# Varying a minibinder against a mycobacterial dehydrogenase family protein

Our target was a zinc-binding dehydrogenase family protein from Mycobacterium.

Target sequence: MTAVPAGWALDTAAGVPLVFLTAFYGLSDLAGVRAGQKVLVHAAAGGVGMAAVQLARRWGLEVFATASRGKWDTLRAMGFDDDHIGDSRTLEFEEKFRQTTGGAGVDVVLNSLAGEFADASLRLLSPGGRFIEMGKTDIRDPQTIAEQYRGTGYRAFDLIEAGPDRIAQMLTELMTMFAAGALQPLPAKTFDVRRARQAYRFVSQARHIGKVVLTLSESDGLAGGTVVITGGTGMAGAVTARHVVSRHRAAHVMLVSRSGGRAHGISELADQLRDAGAGVSVVACDVADRDAVAALLAQVPPQYPLRGCFMPPGFSMTG

Starting minibinder: SLERVRRRVRLFRERADVVRDYVGEQQGAEPEMDITFKEKDGYLLMRADIRVNGVRVVVHGVAEL

Modelled complex:
């Protein structure tokens, strides 16, 4: 709902608005899709891919999908018949989809594959088709592509280029579609926020179907209170701090480390938390010292009573 | 190593005791505290649930296994 501030790190690790915005912009604004057109969505079991499939179907497109074979049951559950599913690990989709389209090929490719897979996709496009590049590792020259592939419109993009006004418009349309039941949330793999490194590793290995969500199980009741985060200047501590403010409405966060205000990146983190509406205290404390911890707790502001303490994996604490 | 995990558990218990004592002082009554552990995907998740007079404070910890 939903103005679009840039503070979407962990709160938007739920990922639903971002992947739908990316697919919306690519299909609507860049490819100019119209009902009756054929679209090829690579990696259709991923977050952007699943969002693209839903939007494309809502807009009356015939959708072709690729994914690794281990994900094909997911595509079938999304309503694809076998004639519209291809293996993202071989080039067989080119001839298969040419046959399914009666030789015509597709009108739009939403691409995240590289190398010869991009080449096969370009060959599958009908004359004047649109190739929307979401990948970062094999960006081509648009003029060269147009010359080599019968006038194909090649466009790489980053969603940020759409600007805040257009992003807000697209969000409003998306939220209307979600409220009407025309779009469904994506399936999610959840990780406890204390395991943020594991979640980022999981995503970096491209093992997920849908999106990855960081949660904080069994931590209800943080709203309006102080949350103390020891080791709060390391990556796991910063992730935890942002999460408890954005998702659990902690009113005040105490970021505790041996370095206190000298910790790398602490001013930026504190500013982010304050922009999200929380008070922030930064305290130098050796949490191995029991009396130092007791003194730290005495600094909890009475108007924001203590509600939680977090001890993430060792990173900013000695031993 | 097992010794590292044991040290992390001991530290967690000690800090939970400090938090429990603080909450008890704030509330003027002795809190109940339940400590639970859950092993998941190479991590030990640790939780101390401190309750007194309708107030609840939770201490969270983690150790790599």
């Amino acid at each position: 709902m939903t103005a679009v501030p840039a503070g979407w790190a962990l709160d938007t690790a739920a990922g639903v608005p971002l992947v739908f915005l990316t697919a919306f912009y690519g299909l609507s604004d860049l490819a100019g899709v119209r009902a009756g057109q054929k679209v090829l969505v690579h990696a259709a079991a991923g977050g952007v891919g699943m969002a693209a499939v839903q939007l494309a179907r809502r807009w009356g497109l015939e959708v072709f999908a690729t994914a690794s074979r281990g994900k094909w049951d997911t595509l079938r559950a999304m309503g694809f018949d076998d004639d519209h599913i291809g293996d993202s690990r071989t080039l067989e989709f080119e001839e298969k989809f040419r046959q399914t389209t009666g030789g015509a090929g597709v009108d739009v490719v939403l691409n995240s594959l590289a190398g010869e897979f991009a080449d096969a996709s370009l060959r599958l496009l009908s004359p004047g088709g649109r190739f929307i590049e979401m990948g970062k590792t094999d960006i081509r020259d648009p003029q060269t592509i147009a010359e080599q592939y019968r006038g194909t419109g090649y466009r790489a993009f980053d969603l940020i280029e759409a600007g805040p006004d257009r992003i807000a418009q697209m969000l409003t349309e998306l939220m209307t579609m979600f409220a009407a039941g025309a779009l469904q949330p994506l399936p999610a793999k959840t990780f406890d926020v204390r395991r943020a490194r594991q979640a980022y590793r999981f995503v970096s290995q491209a093992r997920h179907i849908g999106k990855v969500v960081l949660t904080l199980s069994e931590s209800d009741g943080l709203a309006g209170g102080t949350v103390v985060i020891t080791g709060g200047t390391g990556m796991a501590g910063a992730v935890t701090a942002r999460h408890v403010v954005s998702r659990h409405r902690a009113a005040h966060v105490m970021l505790v480390s041996r370095s206190g205000g000298r910790a790398h990146g602490i001013s930026e983190l504190a500013d982010q938390l304050r922009d999200a509406g929380a008070g922030v205290s930064v305290v130098a404390c050796d949490v191995a010292d029991r009396d130092a911890v007791a003194a730290l707790l005495a600094q909890v502001p009475p108007q924001y009573p203590l509600r939680g303490c977090f001890m993430p994996p060792g990173f900013s604490m000695t031993g | 190593s097992l010794e590292r995990v044991r040290r992390r558990v001991r530290l967690f218990r000690e800090r939970a005791d400090v938090v429990r004592d603080y909450v008890g002082e704030q509330q003027g009554a002795e809190p109940e505290m339940d400590i639970t552990f859950k092993e998941k995907d190479g991590y030990l998740l640790m939780r101390a649930d401190i309750r007194v007079n309708g107030v609840r404070v939770v201490v969270h910890g983690v150790a790599e296994l």

Every structure and binding effect here came from computation rather than measurement.

## The third strand and the neighboring helix

We began with Val57→Leu, in the binder's third strand, where valine rested against the target's Leu306 and Arg307. Predicted binding was improved, and this became the best design so far. Leucine kept the same partners, but the whole binder shifted. In its helix, Arg8 now met the target's Met311 and hydrogen-bonded to that residue's backbone, while Arg15 reached the target's Cys309. The gain may have come more from this reseating than from leucine's own contacts.

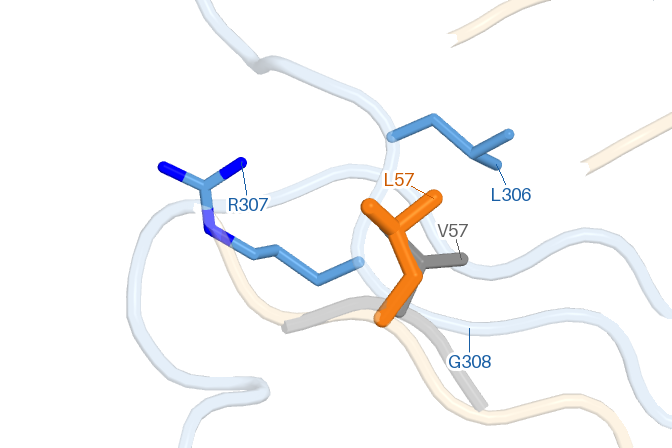
Val57→Leu beside the target's Leu306, Arg307 and Gly308, with the old side chain gray, the new one orange and target residues blue. The close-ups each come from a single predicted structure, whose polar contacts are dashed; the description keeps to bonds found in a majority of the models.

Next came Asp17→Glu, in the helix, where aspartate only grazed the target's Arg290. This candidate was predicted to bind much more weakly. The longer glutamate did form a salt bridge with Arg290, but binder Arg8 lost its packing against target Met311, and binder Arg15 its contact with target Cys309. Perhaps, in this setting, the bridge came at the expense of the helix's fit elsewhere.

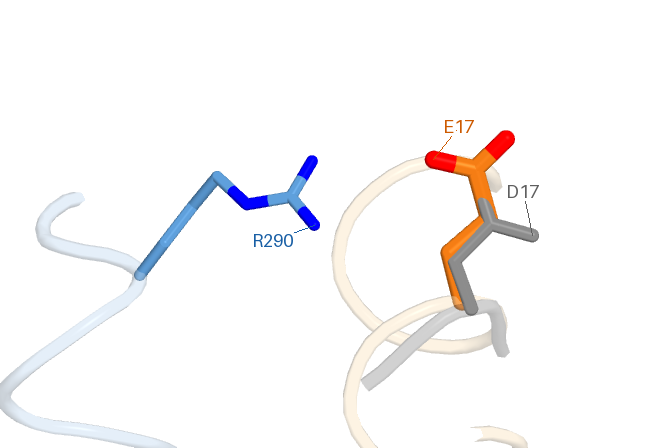
Asp17→Glu with the target's Arg290.

We then saw Tyr22→Leu/Val58→Asn. The helix's Tyr22 lay against the target's Leu297 and Leu306, while Val58 formed backbone hydrogen bonds with the target's Arg307 and Cys309. Predicted binding was sharply reduced, and the binder could not be placed reliably. Leucine offers less surface than tyrosine, and asparagine favors a strand less than valine does, so either mutation could have been responsible.

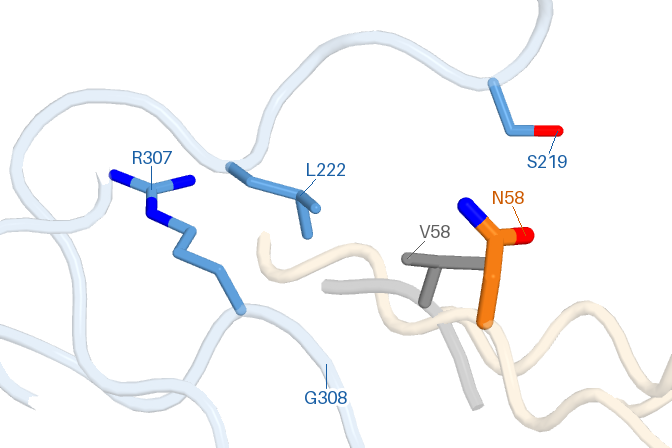
Val58→Asn with the target's Ser219, Leu222, Arg307 and Gly308.

## Around the target's Thr215 and Met311

The following candidate carried Glu14→Ser/Lys40→Glu/Tyr43→Phe. Glu14, in the helix, had no steady partner. Lys40, in the first strand, brushed the target's Thr215, and Tyr43, in the second, leaned on the target's His208. The combination was predicted to bind far more weakly, and it gave no trustworthy arrangement to inspect. It removed a tyrosine hydroxyl and altered charges at the same time, so we could not assign the loss to one mutation.

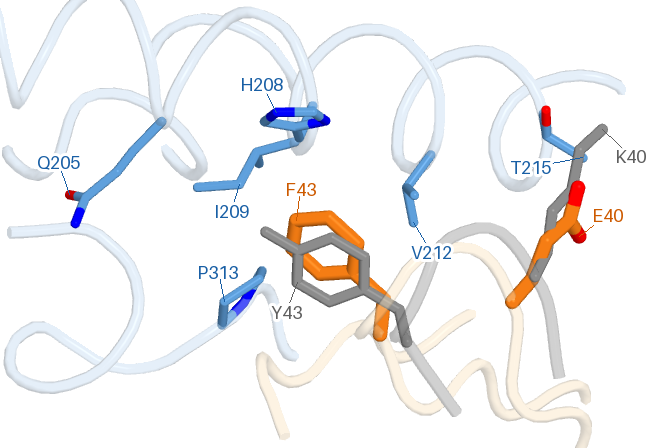
Tyr43→Phe/Lys40→Glu, laid onto the earlier design's pose, near target residues including His208, Val212 and Thr215.

Arg8→Tyr/Val19→Ala changed the helix alone. Arg8 had touched the target's Met311 and hydrogen-bonded to the backbone of Met311 and Pro312. Val19 made only light contact with the target's Leu297, Leu306 and Cys309. Here predicted binding was greatly reduced, leaving the binder's position uncertain. Tyrosine cannot reproduce arginine's array of hydrogen-bond donors, and alanine fills less space than valine; both were plausible costs.

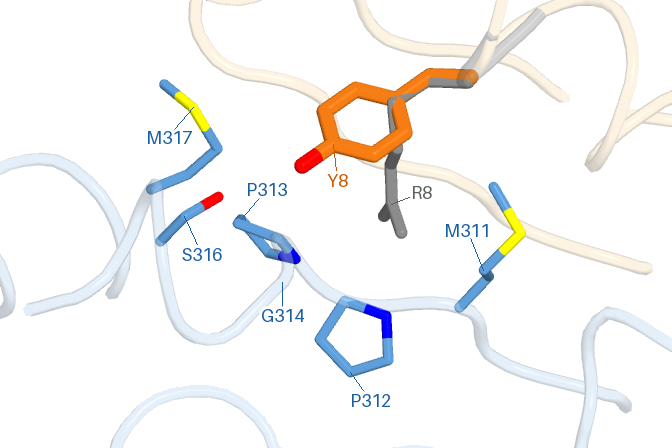
Arg8→Tyr, overlaid on the earlier design's pose, beside target residues including Met311, Pro312 and Pro313.

With Lys40→Leu/His60→Tyr, we returned to the strands. Lys40 had just its faint contact with target Thr215. His60, in the third strand, nestled against the target's Leu216 and Phe310, and its backbone paired with the target's Cys309 and Met311. Much weaker binding was predicted, with no dependable model of the complex. The larger tyrosine might have crowded the strand pairing, although it was never tested apart from the leucine.

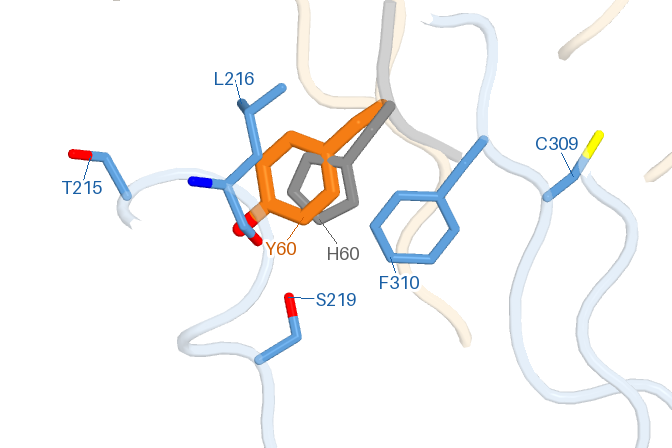
Lys40→Leu/His60→Tyr, placed on the earlier design's pose, showing position 60 with the target's Thr215, Leu216, Ser219, Cys309 and Phe310.

Then came Leu11→Met, at a helix position that sat against the target's Met311. Predicted binding was reduced. Methionine only skimmed the target's Val287 and Met311. Both side chains are hydrophobic, so the difference probably lay in shape, with branched leucine filling this spot more snugly than a slender, flexible chain.

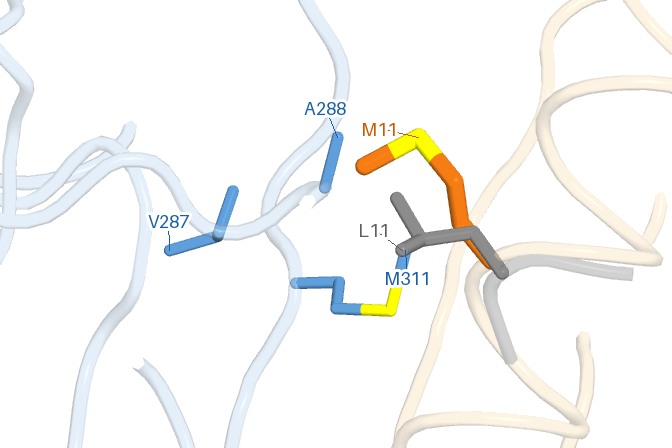
Leu11→Met with the target's Val287, Ala288 and Met311.

## The hydrophobic patch and the target's Lys211

The Leu57 design next received Arg15→Phe/Lys40→Glu. Arg15 stretched across the target's Thr230, Cys309 and Met311 and hydrogen-bonded to the backbone of target Val287, while Lys40 still hardly engaged the target. This candidate was predicted to bind more tightly and became the best design so far.

Phenylalanine gave up the hydrogen bond but kept arginine's packing partners and added the target's Val287 and Val293. Glu40 formed a salt bridge with the target's Lys211, although binder Val58 lost its backbone bond to target Arg307. A nonpolar ring suits such an oily patch, and an acid suits a neighboring lysine, but we could not divide the credit. Lys40→Glu had also appeared in a much weaker candidate, so it was no guarantee of a gain.

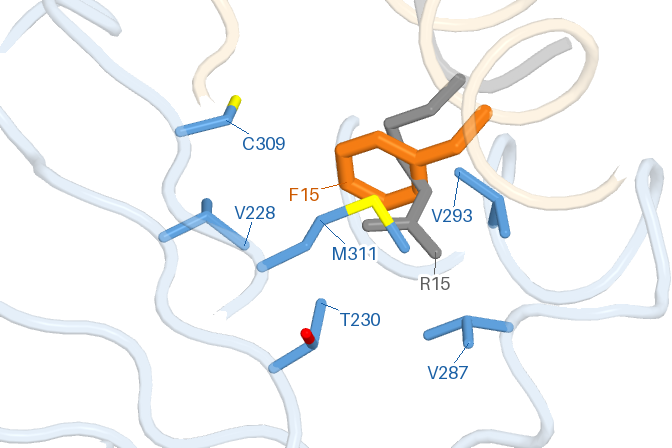
Arg15→Phe among the target's Val228, Thr230, Val287, Val293, Cys309 and Met311.

Phe15→Leu/Glu40→Ile revisited both positions, replacing the ring in that patch and the acid paired with target Lys211. Predicted binding was essentially unchanged, and Phe15 and Glu40 stayed. Leucine reached only the target's Cys309 and Met311, and isoleucine lay against Lys211 with no salt bridge. Meanwhile, binder Arg8 regained packing against target Met311, and binder Val19 lost touch with target Cys309. Apparently neither the ring nor that bridge was indispensable, perhaps because other nonpolar contacts compensated.

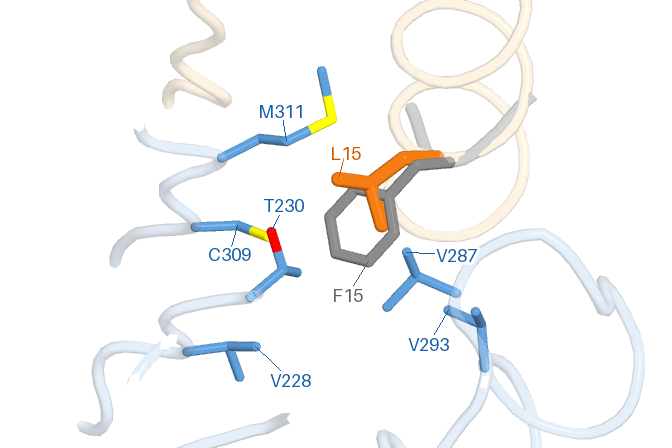
Phe15→Leu near target residues including Val287, Val293, Cys309 and Met311.

Next was Tyr22→Val/Asp41→Ser/Tyr43→Arg. Tyr22 covered the target's Leu297 and Leu306, and Asp41, in a loop, formed a salt bridge with target Lys211. Tyr43 lay along the target's Arg207, His208 and Lys211, hydrogen-bonding to the His208 backbone. The candidate was predicted to bind far more weakly and had no credible placement. It had shrunk a hydrophobic contact, removed an acid and put a positive charge beside basic target residues, any of which could have hurt.

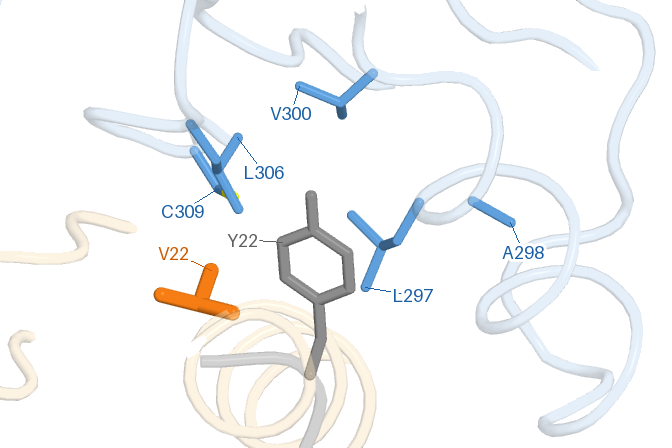
Tyr22→Val, superimposed on the earlier design's pose, with the target's Leu297, Ala298, Val300, Leu306 and Cys309.

## The target's Arg290 and the strand edge

We then came to Glu14→Ser/Asp17→Glu/Leu57→Val. Glu14 made glancing contact with the target's Ala288 and Arg290, as Asp17 did with Arg290. Leu57 rested on the target's Leu306, Arg307 and Gly308. Predicted binding was improved, and all three mutations were carried into the new best design so far.

Ser14 hydrogen-bonded to target Arg290 through both its side chain and its backbone, Glu17 formed a salt bridge with the same arginine, and Val57 kept the target's Leu306 and Arg307. Notice that Asp17→Glu alone had been very costly, Glu14→Ser had been part of a much weaker candidate, and Val57 undid an earlier gain. Context evidently mattered. Perhaps the small serine left room for Glu17 to engage Arg290 without disturbing a helix now seated by Phe15, but no candidate isolated that idea.

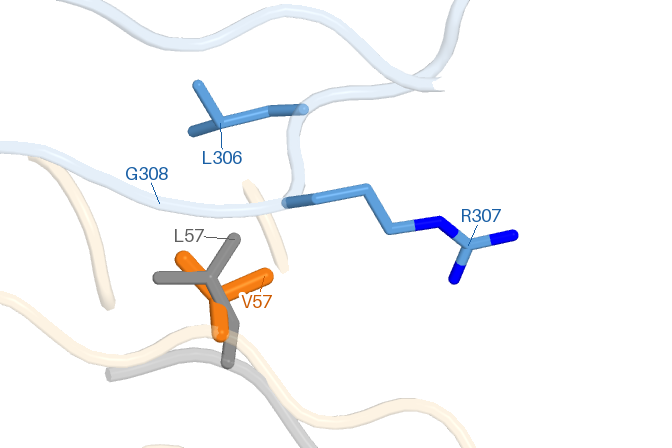
Leu57→Val beside the target's Leu306, Arg307 and Gly308.

Arg8→Asn/Glu17→Asp/Val19→Arg followed. Arg8 hydrogen-bonded to the backbone of the target's Met311 and Pro312, Glu17 paired with target Arg290, and Val19 touched target Cys309. Predicted binding was strongly reduced, and no reliable complex emerged. The shorter asparagine and aspartate may have fallen short of their partners, while Arg19 would have brought charge into a nonpolar spot.

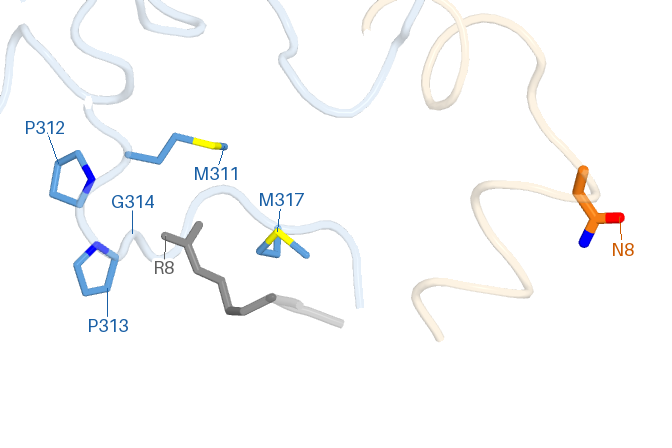
Arg8→Asn, laid onto the earlier design's pose, near target residues including Met311, Pro312 and Pro313.

In Arg8→Leu/Phe15→Val/Val57→Gln, the outgoing residues were that same backbone-binding arginine, the ring in the hydrophobic patch, and the valine against the target's Leu306 and Arg307. The prediction was for much weaker binding, with the binder's placement in doubt. Leucine's side chain cannot donate hydrogen bonds, valine would cover less of the patch, and glutamine is polar. These possible costs could not be separated.

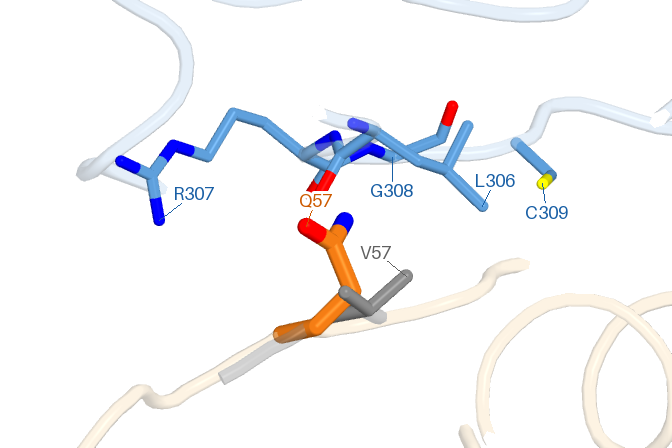
Val57→Gln, overlaid on the earlier design's pose, with the target's Leu306, Arg307, Gly308 and Cys309.

Glu40→Ser/Arg56→Lys/Val57→Gln altered only the strands. Glu40 bridged to target Lys211, Arg56 grazed target Arg307, and Val57 met the target's Leu306 and Arg307. Predicted binding was greatly reduced, again without a convincing arrangement. An earlier candidate had tolerated losing the Glu40 bridge, and Arg56→Lys preserved charge, so suspicion fell on Gln57, though it was never tried alone.

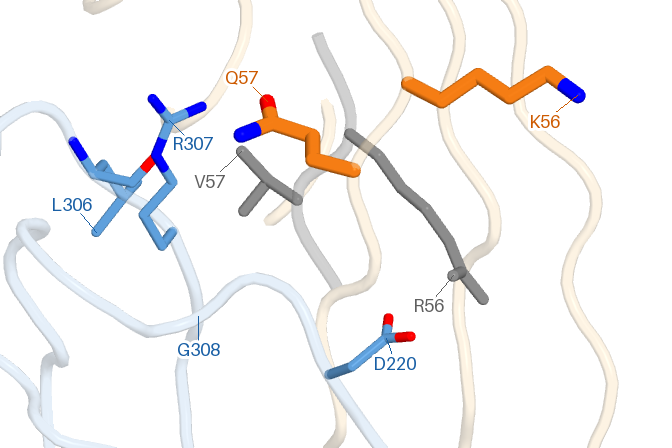
Val57→Gln/Arg56→Lys, placed on the earlier design's pose, beside the target's Asp220, Leu306, Arg307 and Gly308.

## What this target wants from a binder

The best design overall differed from the start by Glu14→Ser/Arg15→Phe/Asp17→Glu/Lys40→Glu. It was predicted to bind far more tightly than the starting minibinder, with a confidently modelled interface.

Its sequence: SLERVRRRVRLFRSFAEVVRDYVGEQQGAEPEMDITFKEEDGYLLMRADIRVNGVRVVVHGVAEL

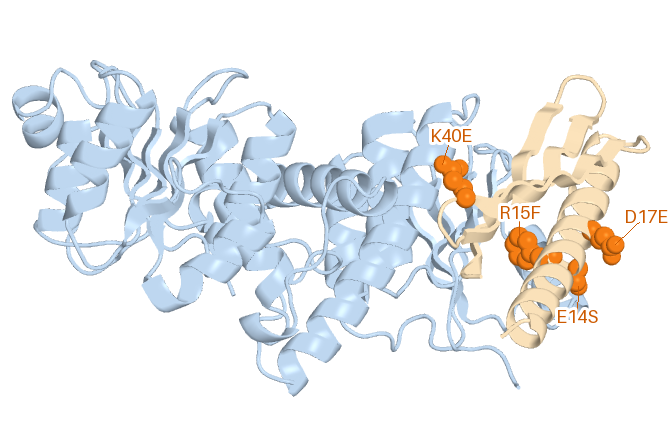
The whole final complex, with the target pale blue, the binder pale orange and side chains that differ from the start as orange spheres.

The predictions favored a binder strand that paired with the target's backbone at Cys309 and Met311, through Val58, His60 and Val62. Beside it, they favored a nonpolar helix face. Binder Leu11 and Phe15 covered the target's Val287 and Met311, Val18 met the target's Val293 and Ala294, Val19 its Cys309, and Tyr22 its Leu297 and Leu306. Leucine appeared workable at binder position 15, and either valine or leucine at 57.

Around this core, the favored polar residues complemented the target. Binder Arg8 bonded to the backbone of target Met311 and Pro312, and Ser14 and Glu17 together engaged target Arg290. Binder Glu40 and Asp41 faced target Lys211, though isoleucine was tolerated at 40, and Tyr43 lay against target His208.

The predictions argued against methionine at binder position 11, and against adding Glu17 without regard to its surroundings. More tentatively, since these mutations came only in groups, they disfavored replacing Arg8, Val19, Tyr43 or His60, shrinking Tyr22, and putting polar side chains at 57 or 58.